Substitutions in a minibinder against CheX

The target is chemotaxis protein CheX from Brevundimonas: MSVELRLGSVLDIHAAEPLRVQLLALRGQSVVVDGSGVERLGGLCLQVLMSAQKTWASDGHSLVIEGVSRDFADQWNAFGAAGLAHPQGEAA

Starting binder: SENEVLGLEEIAEDIKLAEKLEKKLKSMPPEERERIKREKVKPFMSKPEATKKDAKEFKKLVEEIIKEN

This is the structural model for those sequences.
């Protein structure tokens, strides 16, 4: 029983607050975040997603980011996130 | 601890600060805006973690840029 949240293509500074609000509205449910449409990931939106993973873990619900590009995964890893996003076709 | 990643409710201030910084930068001549972004903002925004410590440092950066311009 999980819901899906599909990310937009350009996750810049202006997308951060809407994304935060969207995620907070889904709090209390397990969520699958579909990252397959993301073409540009800014650092602030990356931080929103990392904060979401922490929040969901603290709540005892799962939040999984799927379908991400190699570029997305590289950005995630470069920011030192221990919980790697699972890129499409490369998720272990 | 100050090295923990911020939760969703905690990052609201950082988002507001980032929006305020962007507005301030847009009020500057384009060449000065790009210089500040390259020299001060980009190095900070490429950090690997967004901890409580990073949030304090970001706030100081934004306040300094706004105060000086």

All structures and binding outcomes described here are computed predictions, not measurements.

1. What do Leu6Ser, Gly7Arg and Lys26Asn do to the starting binder, the first parent? Prediction: The modelled interaction gets much weaker. Ser6 reaches target Arg27 but lacks Leu6's backbone hydrogen bond to target Ser51. Arg7 puts a positive charge beside target Lys54, probably repelling it, and binder Glu4 loses its salt bridge to that lysine.

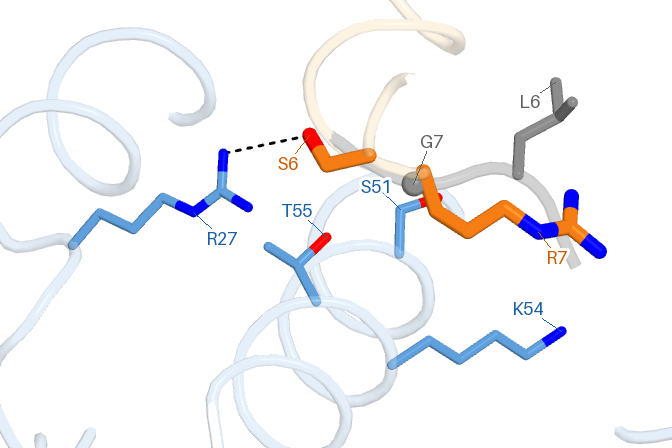
Gly7Arg and Leu6Ser, with old side chains gray, new ones orange, and target Arg27, Ser51, Lys54 and Thr55 blue. Each close-up shows one of several predicted models, with close polar atoms joined by dashes; only those that persist from model to model count as bonds in the text.

2. How does a mutant with Gly7Pro, Ala18Met and Glu49Pro fare? Prediction: It comes out behind the parent. Met18 adds target Leu44 to alanine's contact with target Ile13, but the binder shifts position. The prolines may restrict their loops unfavorably, though neither is tested alone.

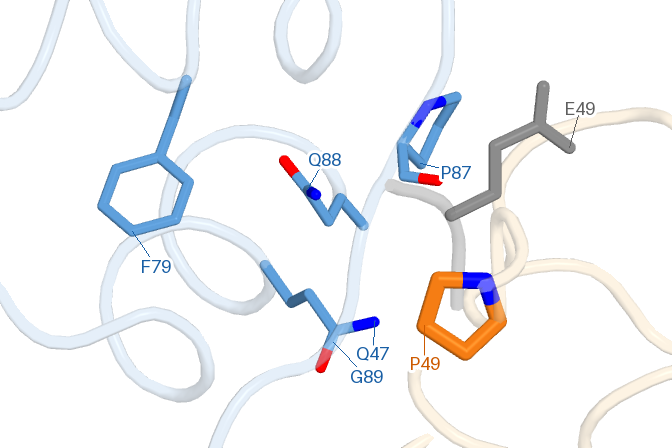
Glu49Pro, shown with target Gln47 and Phe79.

3. What follows from Leu8Pro, Glu9Gln and Ile11Trp? Prediction: Binding is expected to diminish sharply. The mutant cannot be placed reliably on CheX. In the parent, Leu8 of the first helix nestles among target Leu23, Leu24, Ala52 and Trp56. Proline would probably fill this hydrophobic pocket poorly, and tryptophan may crowd Ile11's spot beside target Val48.

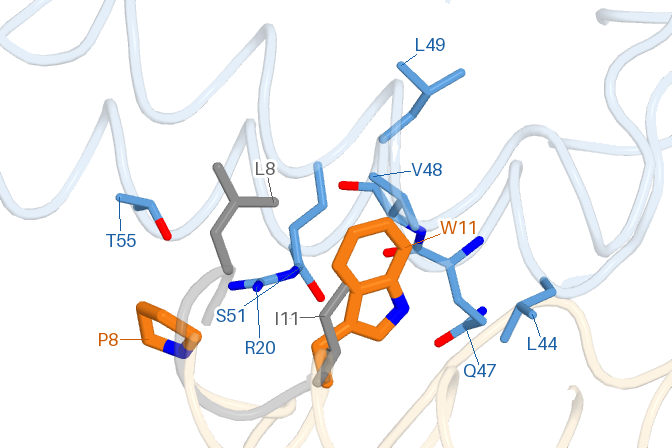
Ile11Trp and Leu8Pro laid onto the parent's pose, near target Arg20, Val48, Ser51 and Thr55.

4. What about Leu6Phe, Ala12Lys and Glu19Asn? Prediction: This mutant is far inferior by the score. Phe6 keeps the backbone bond to target Ser51, but Lys12 sets a positive charge against target Arg20, where a small neutral alanine sat. Repulsion plausibly contributes, as may the lost salt bridge between binder Glu4 and target Lys54.

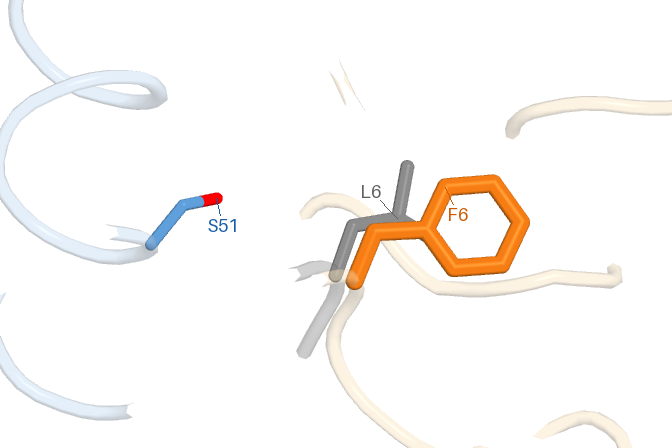
Leu6Phe beside target Ser51.

5. Does Asn3Asp alone change anything? Prediction: The mutant is about level with the parent and is not kept. Neither side chain at this loop position holds a steady contact with CheX, so the added charge apparently has no partner.

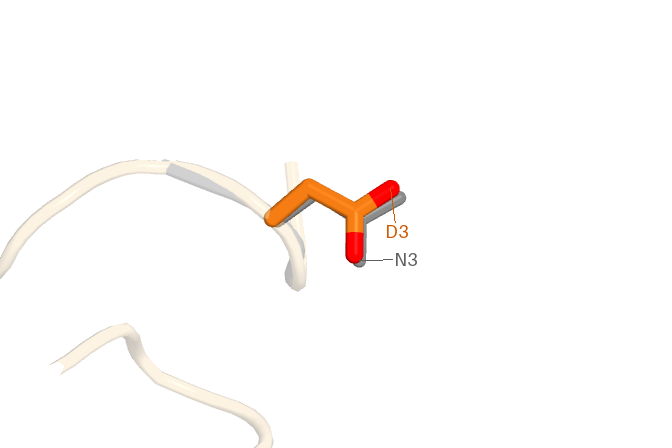
Asn3Asp, with the parent laid onto the mutant's pose.

6. How do Gly7Thr, Glu9Asp and Ala18Arg compare with the parent? Prediction: The modelled interaction gets stronger, and this mutant becomes the parent. Thr7 rests against target Lys54, which glycine only grazed, while the shorter Asp9 preserves the salt bridge to target Arg27. Arg18 reaches target Leu44, and the binder's loop at 47 to 49 gains contacts with target Gln47, Met50 and Ala81. No single substitution can take the credit.

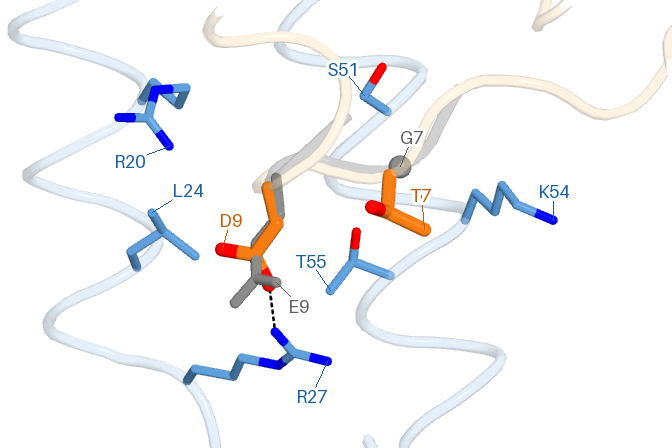
Glu9Asp and Gly7Thr, with target Arg27, Ser51, Lys54 and Thr55.

7. What is the effect of Phe44Tyr in the second helix? Prediction: Modelled binding is essentially unchanged, and the parent keeps Phe44. A glancing contact with target Gln47 becomes a backbone hydrogen bond, while binder Ala50 loses touch with that glutamine, perhaps an even trade.

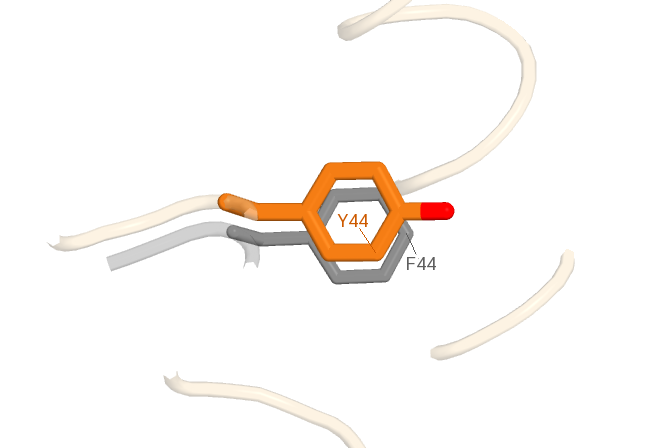
Phe44Tyr in the binder.

8. And Asp14Met in the first helix? Prediction: It is expected to boost binding, and it is carried forward. Both residues only skim target Gln47, although binder Glu22 now meets target Ile13. The contacts explain little; removing a charge near hydrophobic target Leu44 may help.

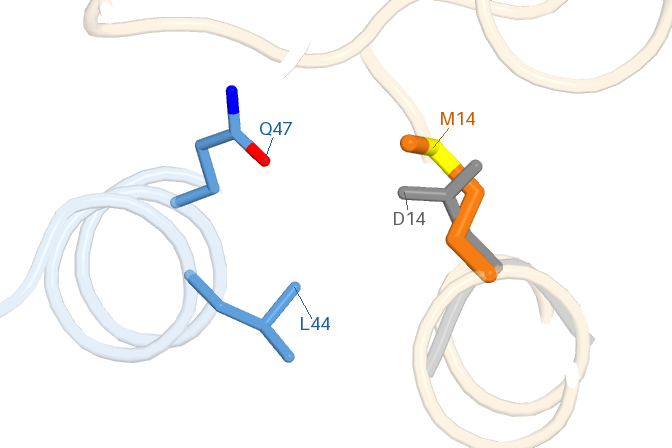
Asp14Met near target Leu44 and Gln47.

9. What happens with Leu8Phe, Arg18Leu and Met45Glu? Prediction: The mutant comes out far behind. The binder shifts, Phe8 lacks leucine's contact with target Leu23, and binder Asp9 loses its salt bridge. Positions 18 and 45 both loosen their hold on target Leu44, and Glu45 lies near the like charge of target Asp12.

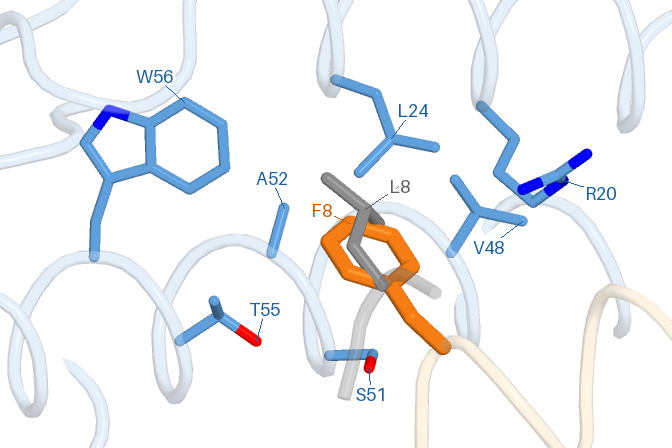
Leu8Phe among target Arg20, Leu24, Ala52 and Trp56.

10. How does the single loop substitution Glu49Tyr fare? Prediction: The modelled interaction gets much weaker. Tyr49 leans on target Ala81, whereas glutamate lay against target Met50. Binder Lys47 loses its backbone bond to target Gln47, and binder Ile11 and Ile15 also lose contacts, suggesting that the ring disturbs more than its own loop.

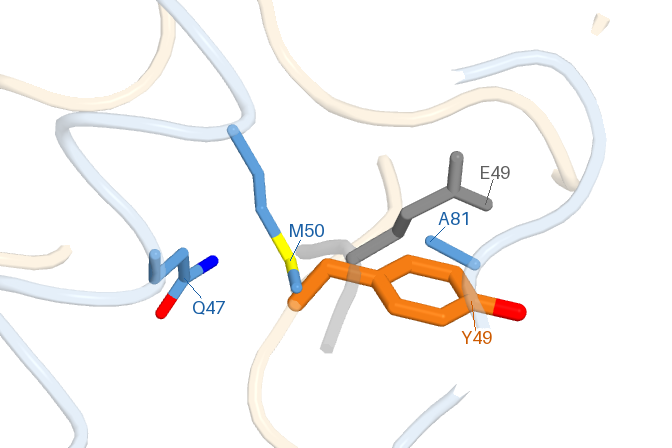
Glu49Tyr with target Gln47, Met50 and Ala81.

11. What do Leu6Tyr, Leu8Phe and Phe44Leu do together? Prediction: They greatly diminish computed binding. No dependable arrangement emerges, so the new contacts are unknown. The replaced residues made backbone bonds to target Ser51, Thr55 and Gln47, among other contacts, and a ring may fit Leu8's pocket badly.

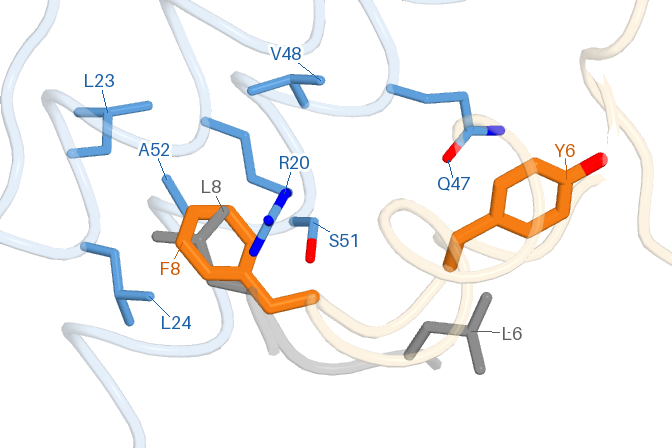
Leu8Phe and Leu6Tyr, with target Arg20, Leu23, Leu24 and Ser51.

12. Where do Leu8Ile, Ile15Lys and Ala50Leu leave the design? Prediction: It falls far behind the parent. Its placement on CheX is uncertain. The parent's Ile15 covers target Ala16, Leu44 and Val48 next to target Arg20, so lysine would presumably bury a charge beside another positive one. Isoleucine's different branching could also matter at position 8.

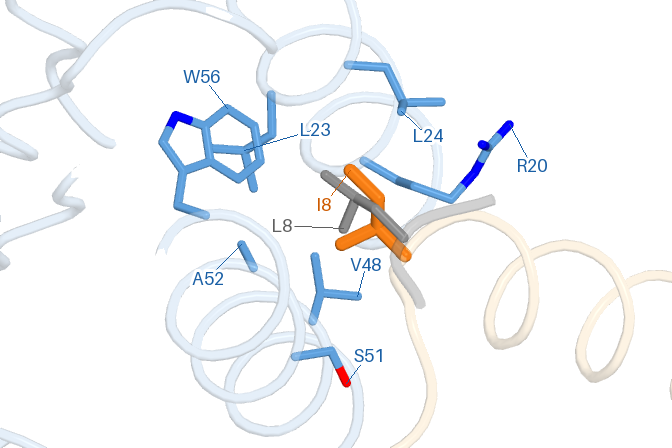
Leu8Ile among target Leu23, Leu24, Ala52 and Trp56.

13. What comes of Glu4Tyr, Glu22Val and Pro48Phe? Prediction: By the score, the mutant is far inferior. Tyrosine cannot reproduce Glu4's salt bridge to target Lys54. The binder moves, with Phe48 meeting target Phe72 and Trp76 instead of Gly80 and Ala81, and binder Leu8 leaves target Arg20 and Leu23. The new aromatic contacts apparently do not compensate.

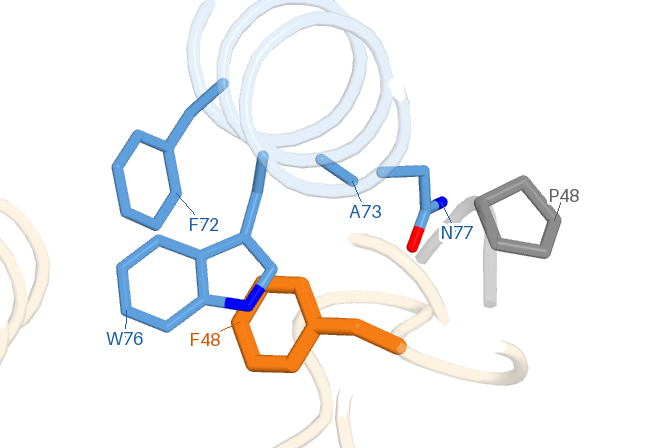
Pro48Phe with target Phe72, Ala73, Trp76 and Asn77, the parent laid onto the mutant's pose.

14. What does Leu8Phe do by itself? Prediction: Modelled binding gets much weaker. The ring touches largely the same pocket residues as leucine, but the binder is displaced. Its Asp9 loses the salt bridge to target Arg27, and its Ile11 comes away from target Arg20 and Ser51. Shape therefore seems to matter here as well as hydrophobicity.

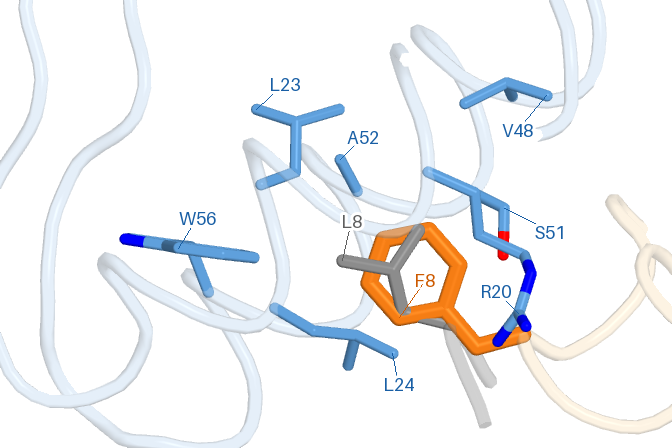
Leu8Phe with target Arg20, Leu23, Leu24, Ala52 and Trp56.

15. How about Thr7Gln, Arg18Val and Met45Asn? Prediction: This mutant comes out far behind. Val18 retains arginine's contacts with target Ile13 and Leu44, and position 7 stays peripheral. Polar Asn45 gives up methionine's contact with target Leu44, a likely cost despite a new salt bridge from binder Glu49 to target Lys54.

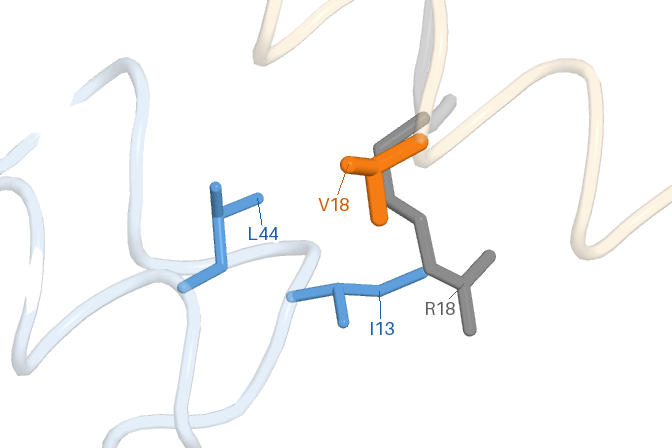
Arg18Val beside target Ile13 and Leu44.

16. What results from Asp9Glu, Lys26Leu and Glu49Met? Prediction: Binding is expected to diminish. Glu9 still pairs with target Arg27, and position 26 has little contact either way. Met49 bonds to target Gln47 through the backbone, but the contact with target Met50 and binder Lys47's bond to that glutamine disappear. Glu49Tyr shares these losses, which hints at the loop.

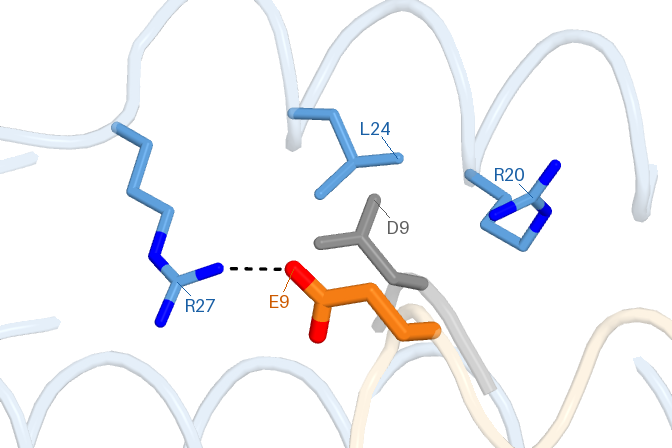
Asp9Glu with target Arg20, Leu24 and Arg27.

17. How do Thr7Tyr, Phe44His and Ala50His perform? Prediction: The modelled interaction gets far weaker. Tyr7 settles against target Lys54 and Thr55, and His50 keeps alanine's contact with target Gln47, but His44 loses the backbone bond to it. Binder Ile11, Ala12 and Ile15 each shed a contact, so the first helix may sit less snugly.

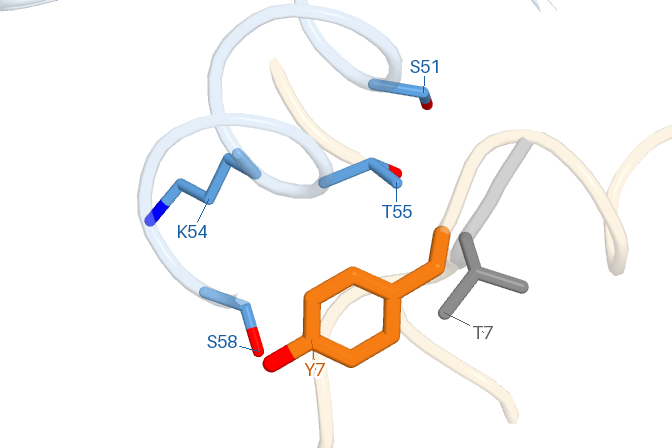
Thr7Tyr near target Ser51, Lys54, Thr55 and Ser58.

18. What is the effect of Val5Gln, Ile11Met and Met45Phe? Prediction: The mutant is superior by the score and becomes the parent. Gln5 keeps valine's contacts with target Lys54, and its amide adds a hydrogen bond to the backbone of target Met50. Met11 stays on target Gln47 and Val48 while leaving Arg20 and Ser51. Phe45 maintains hydrophobic cover over target Leu44, and binder Ser46 now meets target Phe79. The individual contributions are unresolved.

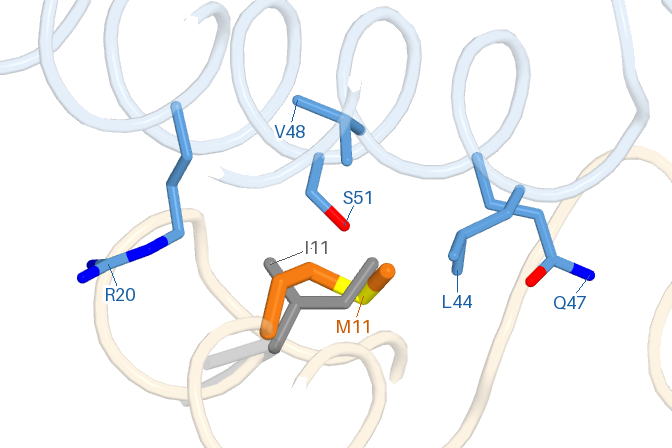
Ile11Met with target Arg20, Leu44, Gln47, Val48 and Ser51.

19. What happens with Leu8Ala, Asp9Gly and Ala50Glu? Prediction: Computed binding diminishes steeply. No trustworthy complex is obtained. Alanine is probably too small to fill Leu8's pocket, and glycine has no charge to pair with target Arg27. The effect of Glu50 cannot be separated out.

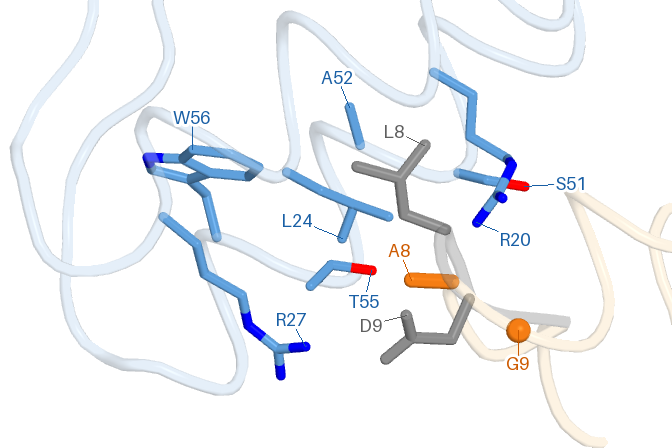
Leu8Ala and Asp9Gly laid onto the parent's pose, with target Leu24, Arg27, Ala52 and Trp56.

The best design is mutant 18, far ahead of the start in the prediction. It carries Val5Gln, Gly7Thr, Glu9Asp, Ile11Met, Asp14Met, Ala18Arg and Met45Phe, and its interface is modelled with confidence.

Final binder: SENEQLTLDEMAEMIKLREKLEKKLKSMPPEERERIKREKVKPFFSKPEATKKDAKEFKKLVEEIIKEN

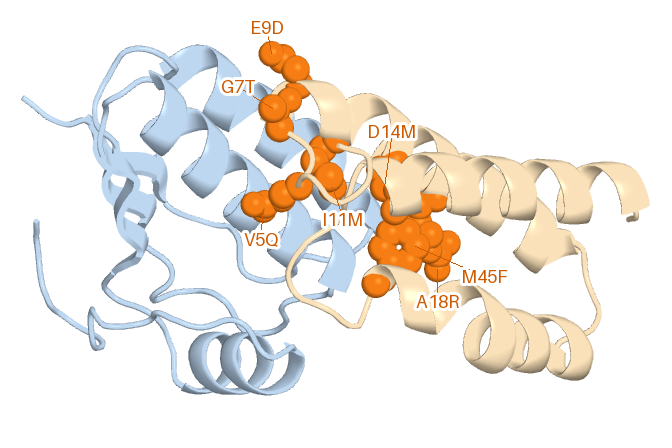
The final complex, with CheX pale blue, the binder pale orange, and side chains that differ from the start as orange spheres.

Against CheX, the predictions favor leucine at binder position 8, in the pocket formed by target Leu23, Leu24, Ala52 and Trp56. Every mutant replacing it falls far behind, though only phenylalanine is tested alone. They also favor hydrophobic binder residues Met11, Ile15 and Phe45 over the patch around target Leu44 and Val48, with methionine rather than aspartate nearby at position 14.

Around this core, the favored design pairs acidic residues at 4 and 9 with target Lys54 and Arg27, and keeps a small alanine at 12 against target Arg20. Its residues 5 and 6 form hydrogen bonds with target Met50, Ser51 and Lys54, while its residues 44 and 47 make backbone bonds to target Gln47.

The clearest things to avoid are phenylalanine at binder position 8 and tyrosine in place of Glu49. Mutants with several substitutions also argue, less directly, against positive charges facing target Arg20 or Lys54, polar residues at binder position 45, and removing the acidic side chains at 4 and 9.